# Antibody Fv contacts on a Bacillaceae kinase

This site on a Bacillaceae kinase posed a problem of mixed chemistry. Acidic and basic side chains lay among aromatic and aliphatic ones, mostly on loops and strands, so a binder had to cover nonpolar surface while accommodating charges of both signs.

Target sequence: MTIDIGSVVKARYKTGSYVGRIKEERGKFYLVEILAVLKHPQQGDLHHPKETEDVFFHERRALAQHEKANIPKTAVSAYMDTVPDYSDSLRAAVQQLKHDLEQQPASRYQELALANVETLKKDYFK

Starting Fv: VH: QVQLVQSGAEVKKPGSSVKVSCKASGYTFTDYYISWVRQAPGQGLEYLGIINPKNGNTNYNEKFKGRVTITADKSTSTAYMELSSLRSEDTAVYYCARYIYDYDRGGDPKDVWGQGTMVTVSS VL: DVVMTQSPLSLPVTLGQPASISCRSSQSLLIYEGYYGLYWFQQRPGQSPRRLIYEGSMRDSGVPDRFSGSGSGTDFTLKISRVEAEDVGVYYCMQFLSSSITFGQGTKLEIK

Structure prediction before any mutation:
Amino acid sequence: MTIDIGSVVKARYKTGSYVGRIKEERGKFYLVEILAVLKHPQQGDLHHPKETEDVFFHERRALAQHEKANIPKTAVSAYMDTVPDYSDSLRAAVQQLKHDLEQQPASRYQELALANVETLKKDYFK
Amino acid sequence: QVQLVQSGAEVKKPGSSVKVSCKASGYTFTDYYISWVRQAPGQGLEYLGIINPKNGNTNYNEKFKGRVTITADKSTSTAYMELSSLRSEDTAVYYCARYIYDYDRGGDPKDVWGQGTMVTVSS
Amino acid sequence: DVVMTQSPLSLPVTLGQPASISCRSSQSLLIYEGYYGLYWFQQRPGQSPRRLIYEGSMRDSGVPDRFSGSGSGTDFTLKISRVEAEDVGVYYCMQFLSSSITFGQGTKLEIK
Repeated sequence: MTIDIGSVVKARYKTGSYVGRIKEERGKFYLVEILAVLKHPQQGDLHHPKETEDVFFHERRALAQHEKANIPKTAVSAYMDTVPDYSDSLRAAVQQLKHDLEQQPASRYQELALANVETLKKDYFK
Repeated sequence: QVQLVQSGAEVKKPGSSVKVSCKASGYTFTDYYISWVRQAPGQGLEYLGIINPKNGNTNYNEKFKGRVTITADKSTSTAYMELSSLRSEDTAVYYCARYIYDYDRGGDPKDVWGQGTMVTVSS
Repeated sequence: DVVMTQSPLSLPVTLGQPASISCRSSQSLLIYEGYYGLYWFQQRPGQSPRRLIYEGSMRDSGVPDRFSGSGSGTDFTLKISRVEAEDVGVYYCMQFLSSSITFGQGTKLEIK
């Protein structure tokens, strides 16, 4: 299966995963237009994952519908399923992130990440 | 139109404090970080600290040994930087800047800088 | 702390000729999967700084395509393919990996 401009793909972007459409080829990257959310980004710092001390604990938002991102070609693969509704997919992805965090042992990371999730839910669904 | 407008120039004596304001307009204040950077005459850029206006979280350059305090007032969309125990070497232009921390964004949102505030420390 | 070192610190260039500015960090600036916490700024005389390049190689909108950023790990380069009079100013690299920001010393670009 060939991935070219116009292809619908699964794409990883900074700990999140998305369904998107390739709009342009840009060297080692594709410009990808976001169609749906498969996995919500993890909270906190990407460079020091799960650290909470001496770092700026980032609130990390999912890419919006139709937002375009530069995604490495190596982070893109064929997507063969129905493209879900963006709003429904975002809600499901946020709920899955919350569930996954709640299954972790209690920690300062878990506490801060869950607080971010609650703030994000208010931003996304109000 | 996205803008950061800073308070006016100040002349201060050693040992005193200065508080510079940075009023944001044209965007959602709580969606972006605000950083503070200074530049002494003829010198390069020096980072002071950063704030997330949504929750008040800050990080500071350790060089300032707790002399710097950065705050944000959501109700007025204004960030503040206070530098205490001023010395002559604190004479500089102080800038606030809105950065987009691109971890969460797919585009290249434009950076925005205040016009700068000259702070002169002399006896 | 991450130390950022620029070279050269002074860069006289003839109009129309290329220019290249190097920035090295004391540790890898890799954030995630090919994204780097490395940024390039231009400061024209008497003005506030302006970002040119974000995340190592991404050009900001409105920045002419004669500007390009490249590099990985600890070594990064800003290139100007053909210097124009309006490019006079000081260029800074900056790291932002997590919570701390460090600027390079600056490179003053002048027309010969």

HC and LC mark the binder's heavy and light chains, and residues without either label belong to the target. Numbering is sequential along each chain. All structures and effects on binding came from computation rather than measurement. Each round was built on the best design so far and compared with it.

## Heavy-chain tyrosines and LC E55

Round 1 checked HC Y to Q at position 33 with LC E to R at position 55 in silico, and the pair looked like a downgrade. In CDR-H1, HC Y33 had rested against F56 and H58 and hydrogen-bonded to H58, whereas glutamine kept only the F56 contact. In CDR-L2, arginine hydrogen-bonded to Y13 but replaced a salt bridge to K14 with a nearby like charge. LC Y35 also lost contact with K14. Either edit could have contributed, and neither was kept.

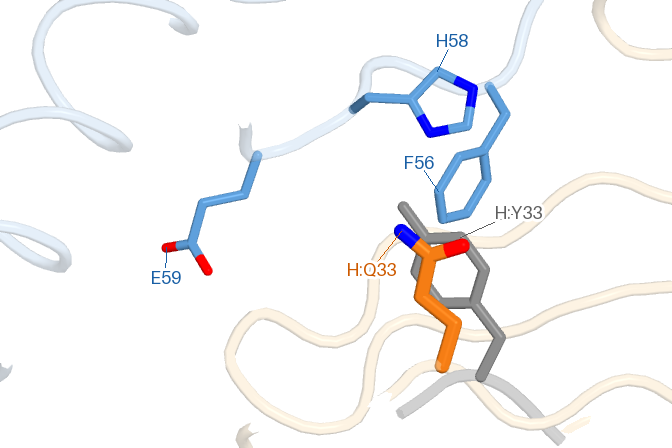
HC Y to Q at position 33, with the old side chain in gray, the new one in orange and target residues F56, H58 and E59 in blue. In every panel, a dashed line is a polar contact in that particular model; some don't hold up in repeat predictions, and the text doesn't count them.

In round 2, grafting HC Y to E at position 103 onto the best design so far loosened its predicted grip. This CDR-H3 tyrosine had lain against L46, H58 and R60. Glutamate lost those contacts and sat near D45, so repulsion between the two carboxylates was a likely cause. The edit was dropped.

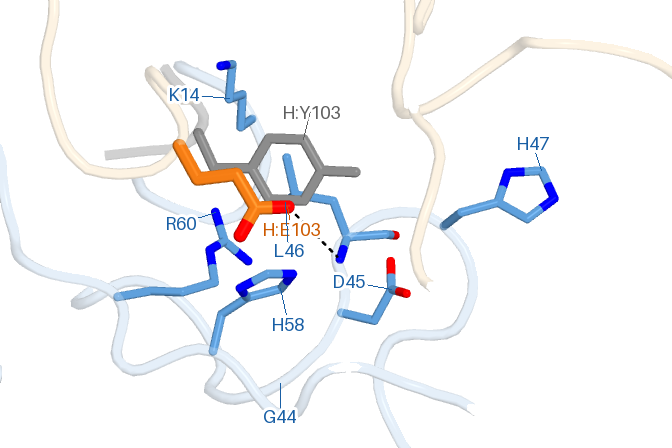
HC Y to E at position 103, among target residues including D45, L46, H58 and R60.

For HC Y to F at position 103, in round 3, predicted binding was steady. Phenylalanine also gave up the tyrosine's contacts, but it settled against K14 and made a backbone hydrogen bond to it. The position apparently allowed another arrangement when the residue was uncharged. With no gain, tyrosine stayed.

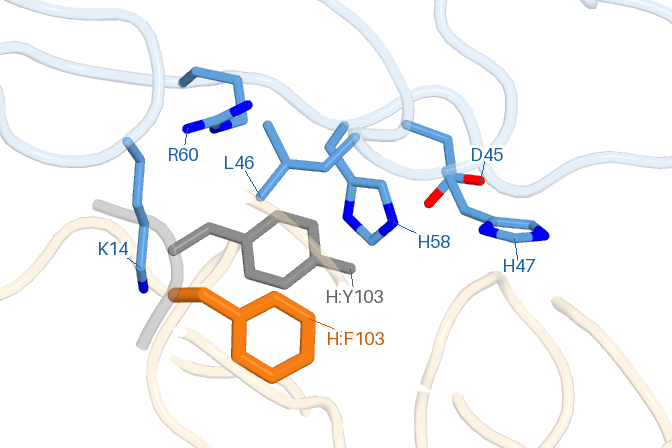
HC Y to F at position 103, with target residues including K14, L46, H58 and R60.

## CDR-H2 near E59 and D123

In the round 4 variant, HC K to R at position 54 with HC Y to G at position 103, modelled recognition of the target was intact. Arginine preserved the lysine's salt bridges to E59 and D123 and its contact with T119. Glycine shed the ring's packing but made a backbone hydrogen bond to K14. Nearby, R61 left HC D104 and paired with HC D31, while LC F96 met H58. These shifts may have offset the missing ring. Neither edit was carried forward.

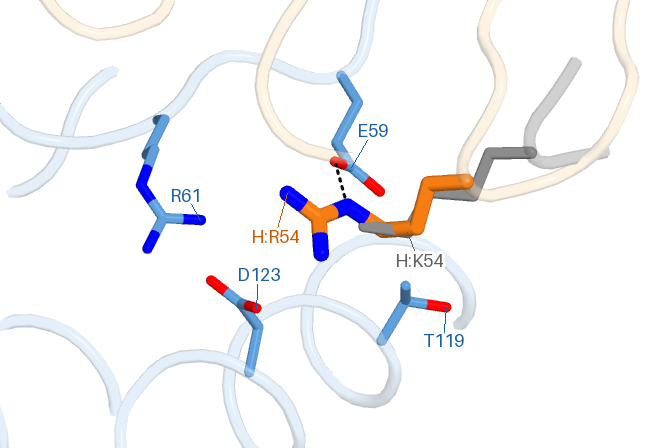
HC K to R at position 54, beside target residues E59, R61, T119 and D123.

Round 5 checked HC K to N at position 54 in silico, and it looked like a wash. Asparagine replaced the salt bridges to E59 and D123 with hydrogen bonds and removed a positive charge near R61. A neutral donor therefore seemed sufficient for this acidic patch. Lysine was retained.

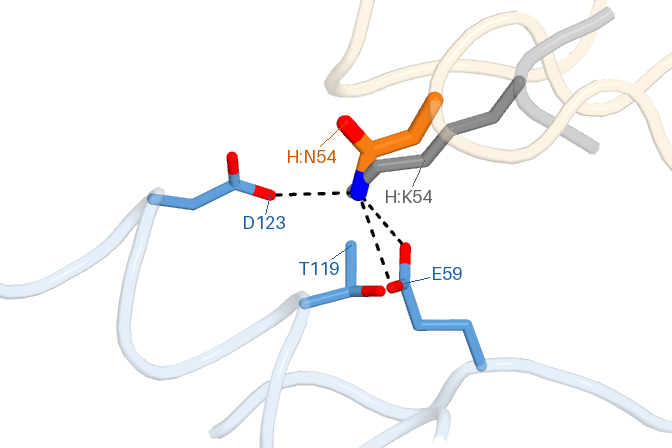
HC K to N at position 54, beside target residues E59, T119 and D123.

## Around K14 and the loop from F56 to R61

In round 6, grafting LC E to R at position 55 alone onto the best design so far greatly loosened its predicted grip. Glutamate had formed a salt bridge with K14, and reversing the charge plausibly turned attraction into repulsion. The variant could not be placed reliably on the target, so no contacts explained why it fell further than the double edit of round 1. It was discarded.

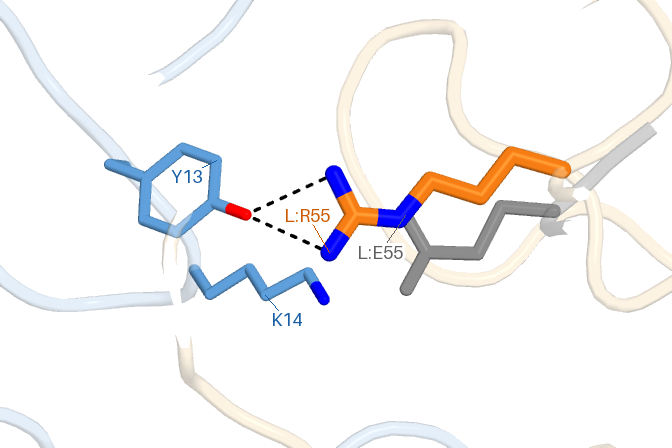
LC E to R at position 55, with target residues Y13 and K14.

For HC D to Y at position 104 with LC Y to I at position 35, in round 7, computed binding held level. The new CDR-H3 tyrosine leaned on H58, giving up the aspartate's salt bridge to R60 and hydrogen bond to the R61 backbone. In CDR-L1, isoleucine still met Y13 and K14 but lost P72 and the hydrogen bond to the N70 backbone. The H58 contact and a new bond from the HC G107 backbone to E67 may have compensated. The pair was not kept.

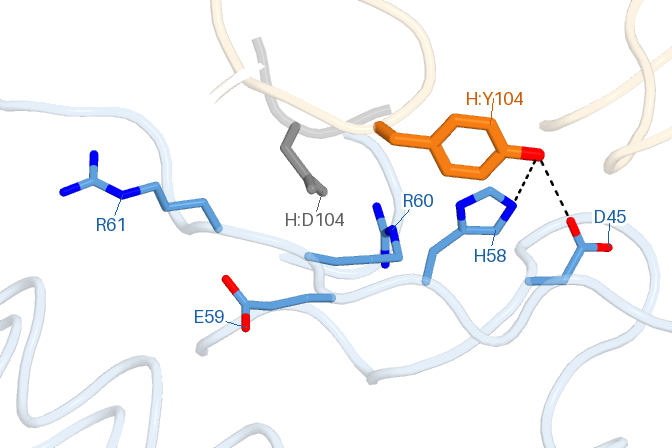
HC D to Y at position 104, with target residues including H58, R60 and R61.

In the round 8 variant, HC Y to T at position 33 with HC N to L at position 57, predicted recognition was preserved. Threonine held on to F56 but lost H58, and the CDR-H2 leucine only grazed F56 and F57 where asparagine had sat against F56. The link from HC Y33 to H58 thus seemed dispensable, at least in this combination. The starting design remained the best so far.

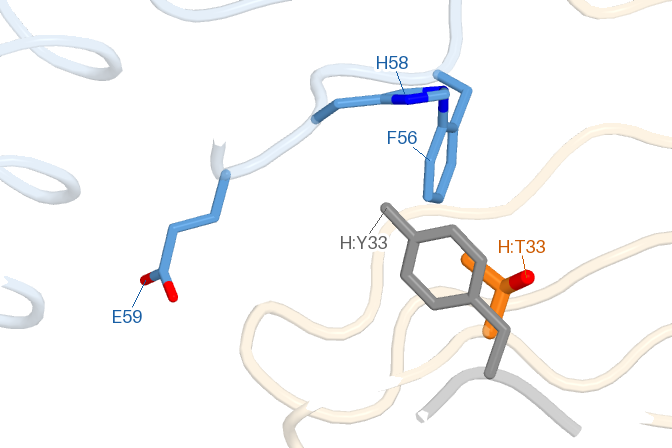
HC Y to T at position 33, near target residues F56, H58 and E59.

Round 9 checked LC Y to F at position 35 with LC E to I at position 55, and the computed result was a downgrade. Phenylalanine kept the ring contacts with Y13, K14 and P72 but had no hydroxyl for the N70 backbone. Isoleucine lost the K14 salt bridge and found no lasting partner, although HC Y101 gained a hydrogen bond to Y13. Since round 7 had tolerated losing the N70 bond, the salt bridge was the likelier cause, though neither edit was tested alone. Both were dropped.

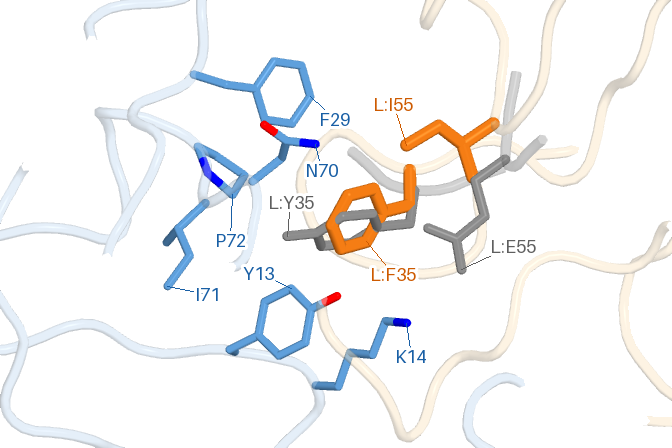
LC Y to F at position 35 and LC E to I at position 55, with target residues including Y13, K14, N70 and P72.

In round 10, grafting HC T to K at position 58 onto the best design so far left its predicted grip unchanged. Both side chains merely brushed F56 from CDR-H2, and the added charge found no partner, which suggested a peripheral position. Threonine stayed.

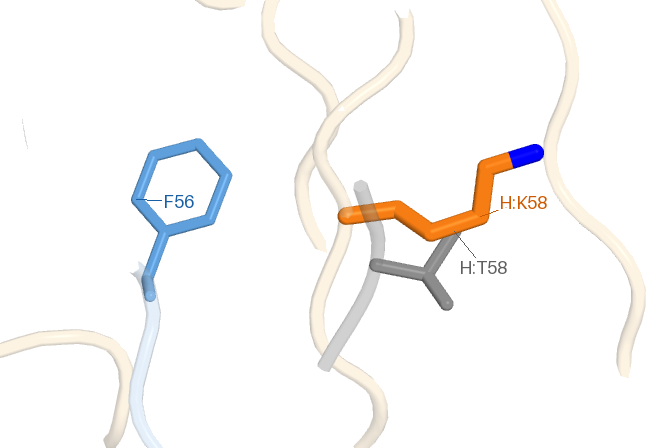
HC T to K at position 58, near target residue F56.

## The strands around F29 and K68

For HC G to E at position 107 with LC M to F at position 58, in round 11, predicted binding was higher. The CDR-H3 glycine had scarcely reached K68. Glutamate formed a salt bridge with R26, lay against L31 and K68, and made a backbone-to-backbone hydrogen bond with K68. In CDR-L2, phenylalanine met F29 and N70 as methionine had, perhaps fitting the F29 ring more closely. Elsewhere, LC Y32 gained a hydrogen bond to the K14 backbone and HC D104 let go of R61. The two edits were not separated, so neither could take sole credit. Both were carried forward in the new best design so far.

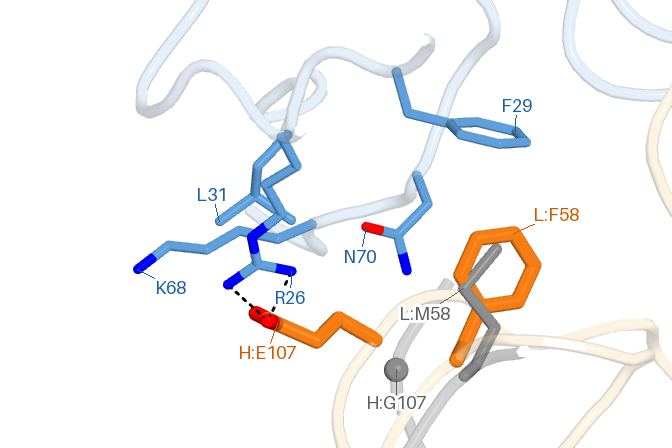
HC G to E at position 107 and LC M to F at position 58, with target residues R26, F29, L31, K68 and N70.

In the round 12 variant, HC P to Y at position 109, modelled recognition was better. Proline had made no consistent contact with the target, whereas tyrosine rested on E67. Removing proline's backbone constraint may also have let CDR-H3 settle differently. Further away, HC I50 and HC N59 took over from HC N52 against F56 and LC I31 reached H47, while hydrogen bonds from HC R105 to Y13 and from LC Y32 to K14 disappeared. The benefit could have come from the ring, the rearrangement or both. This edit was kept as well.

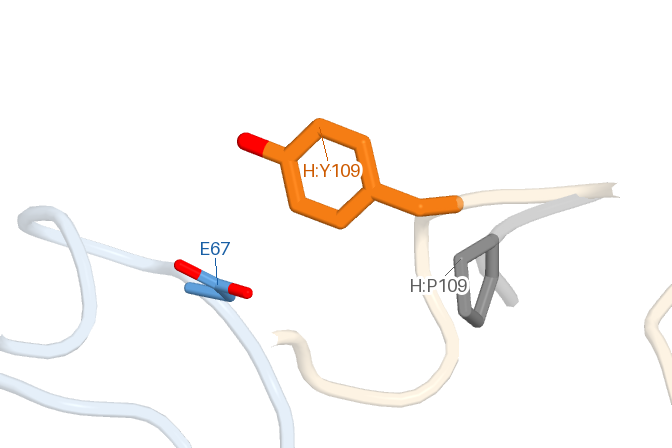
HC P to Y at position 109, beside target residue E67.

## The helix at T119 and D123

Round 13 checked HC K to H at position 54 in silico, and it looked about even. Histidine gave up the salt bridges and the D123 contact, but it hydrogen-bonded to E59 and stayed against E59 and T119. HC D104 also regained its bond to the R61 backbone. As with asparagine, polar contact seemed to serve about as well as charge pairing. Lysine again stayed.

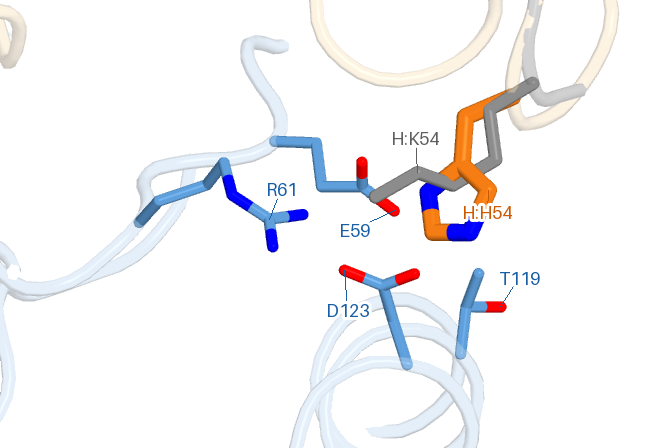
HC K to H at position 54, with target residues E59, R61, T119 and D123.

## CDR-L2 and CDR-L3

In round 14, grafting LC F to T at position 58 and LC L to Q at position 97 onto the best design so far sharply weakened its predicted grip. Threonine kept N70 but no longer reached F29, which also lost contact with LC Y35. In CDR-L3, glutamine pressed against H47 where leucine had only skimmed D45 and H47, and the LC L30 backbone lost its hydrogen bond to H47. Uncovering the F29 ring was a plausible cause, though a disturbance around H47 could not be excluded. Both edits were rejected.

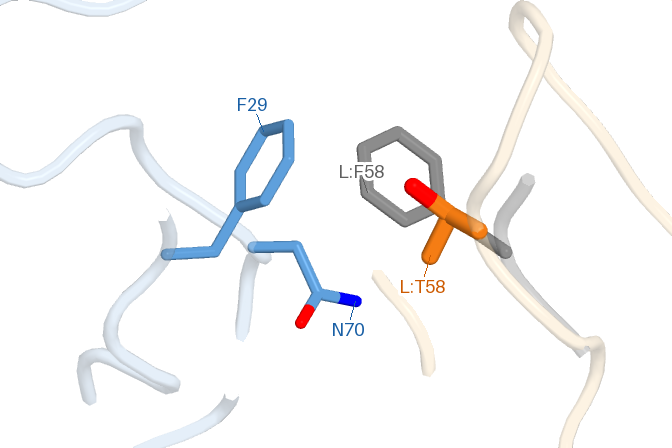
LC F to T at position 58, beside target residues F29 and N70.

For LC S to G at position 98, in round 15, computed binding was steady. Removing the serine hydroxyl cost hydrogen bonds to D45 and H48, and LC S99 slipped off V55. The glycine backbone bonded to H58 instead, which may have balanced the exchange. Serine was retained.

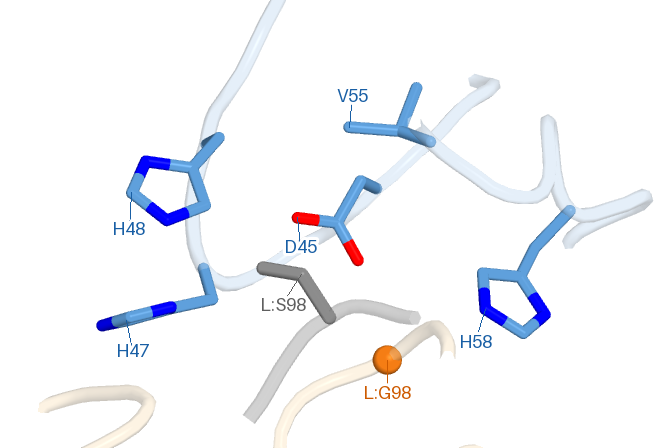
LC S to G at position 98, with target residues including D45, H48 and H58.

In the round 16 variant, LC S to K at position 99, predicted recognition was intact. Serine had touched V55 and hydrogen-bonded to the D54 backbone. Lysine lay against D54 without forming a salt bridge, apparently trading one modest interaction for another. The edit was not kept.

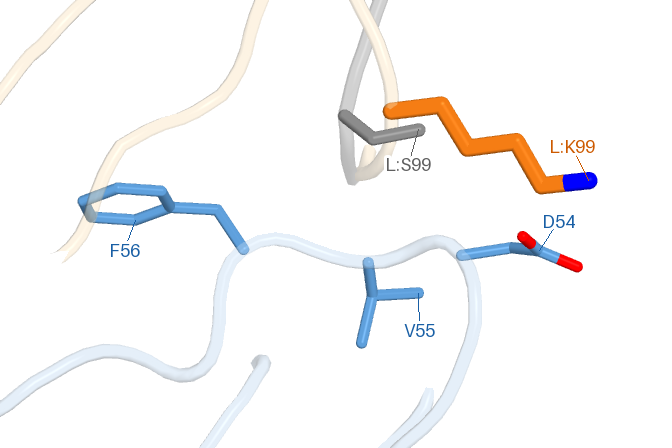
LC S to K at position 99, near target residues D54, V55 and F56.

## The whole interface

The best design overall came from round 12 and carried HC G to E at position 107, HC P to Y at position 109 and LC M to F at position 58. Its predicted binding was far better than that of the starting design, and its interface was modelled with confidence.

Final Fv: VH: QVQLVQSGAEVKKPGSSVKVSCKASGYTFTDYYISWVRQAPGQGLEYLGIINPKNGNTNYNEKFKGRVTITADKSTSTAYMELSSLRSEDTAVYYCARYIYDYDRGEDYKDVWGQGTMVTVSS VL: DVVMTQSPLSLPVTLGQPASISCRSSQSLLIYEGYYGLYWFQQRPGQSPRRLIYEGSFRDSGVPDRFSGSGSGTDFTLKISRVEAEDVGVYYCMQFLSSSITFGQGTKLEIK

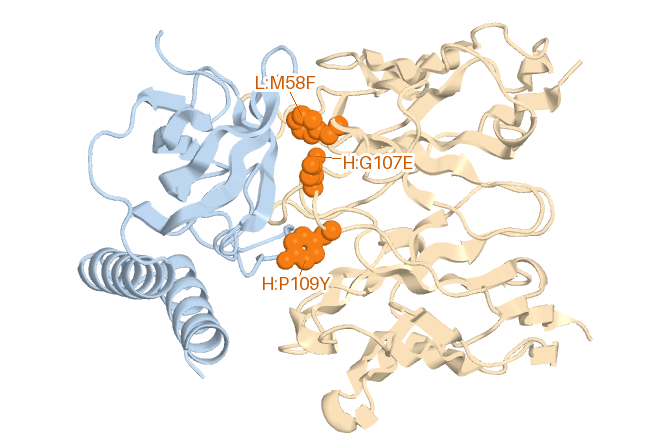
The whole final complex, with the target in pale blue, the binder in pale orange and the side chains that differ from the start as orange spheres.

## What the predictions favored

The predictions favored an acid at LC 55 to pair with K14, together with good coverage of the target's strands. That coverage combined glutamate at HC 107, facing R26, L31 and K68, with a large hydrophobic side chain at LC 58 against F29. Tyrosine at HC 109, resting on E67, added a further gain.

Other contacts allowed more freedom. HC 54 accepted lysine, arginine, asparagine or histidine, all able to donate hydrogen bonds to E59. HC 103 accepted phenylalanine and, in a paired edit, glycine. Changes at HC 33, 57 and 104 and LC 35 were tolerated in particular pairs, as were single edits at HC 58 and LC 98 and 99, but none of those variants improved predicted binding.

The predictions disfavored a positive charge at LC 55 beside K14 and an acid at HC 103 beside D45. Paired edits also argued, less directly, against making LC 55 nonpolar or putting a small polar residue at LC 58 next to F29.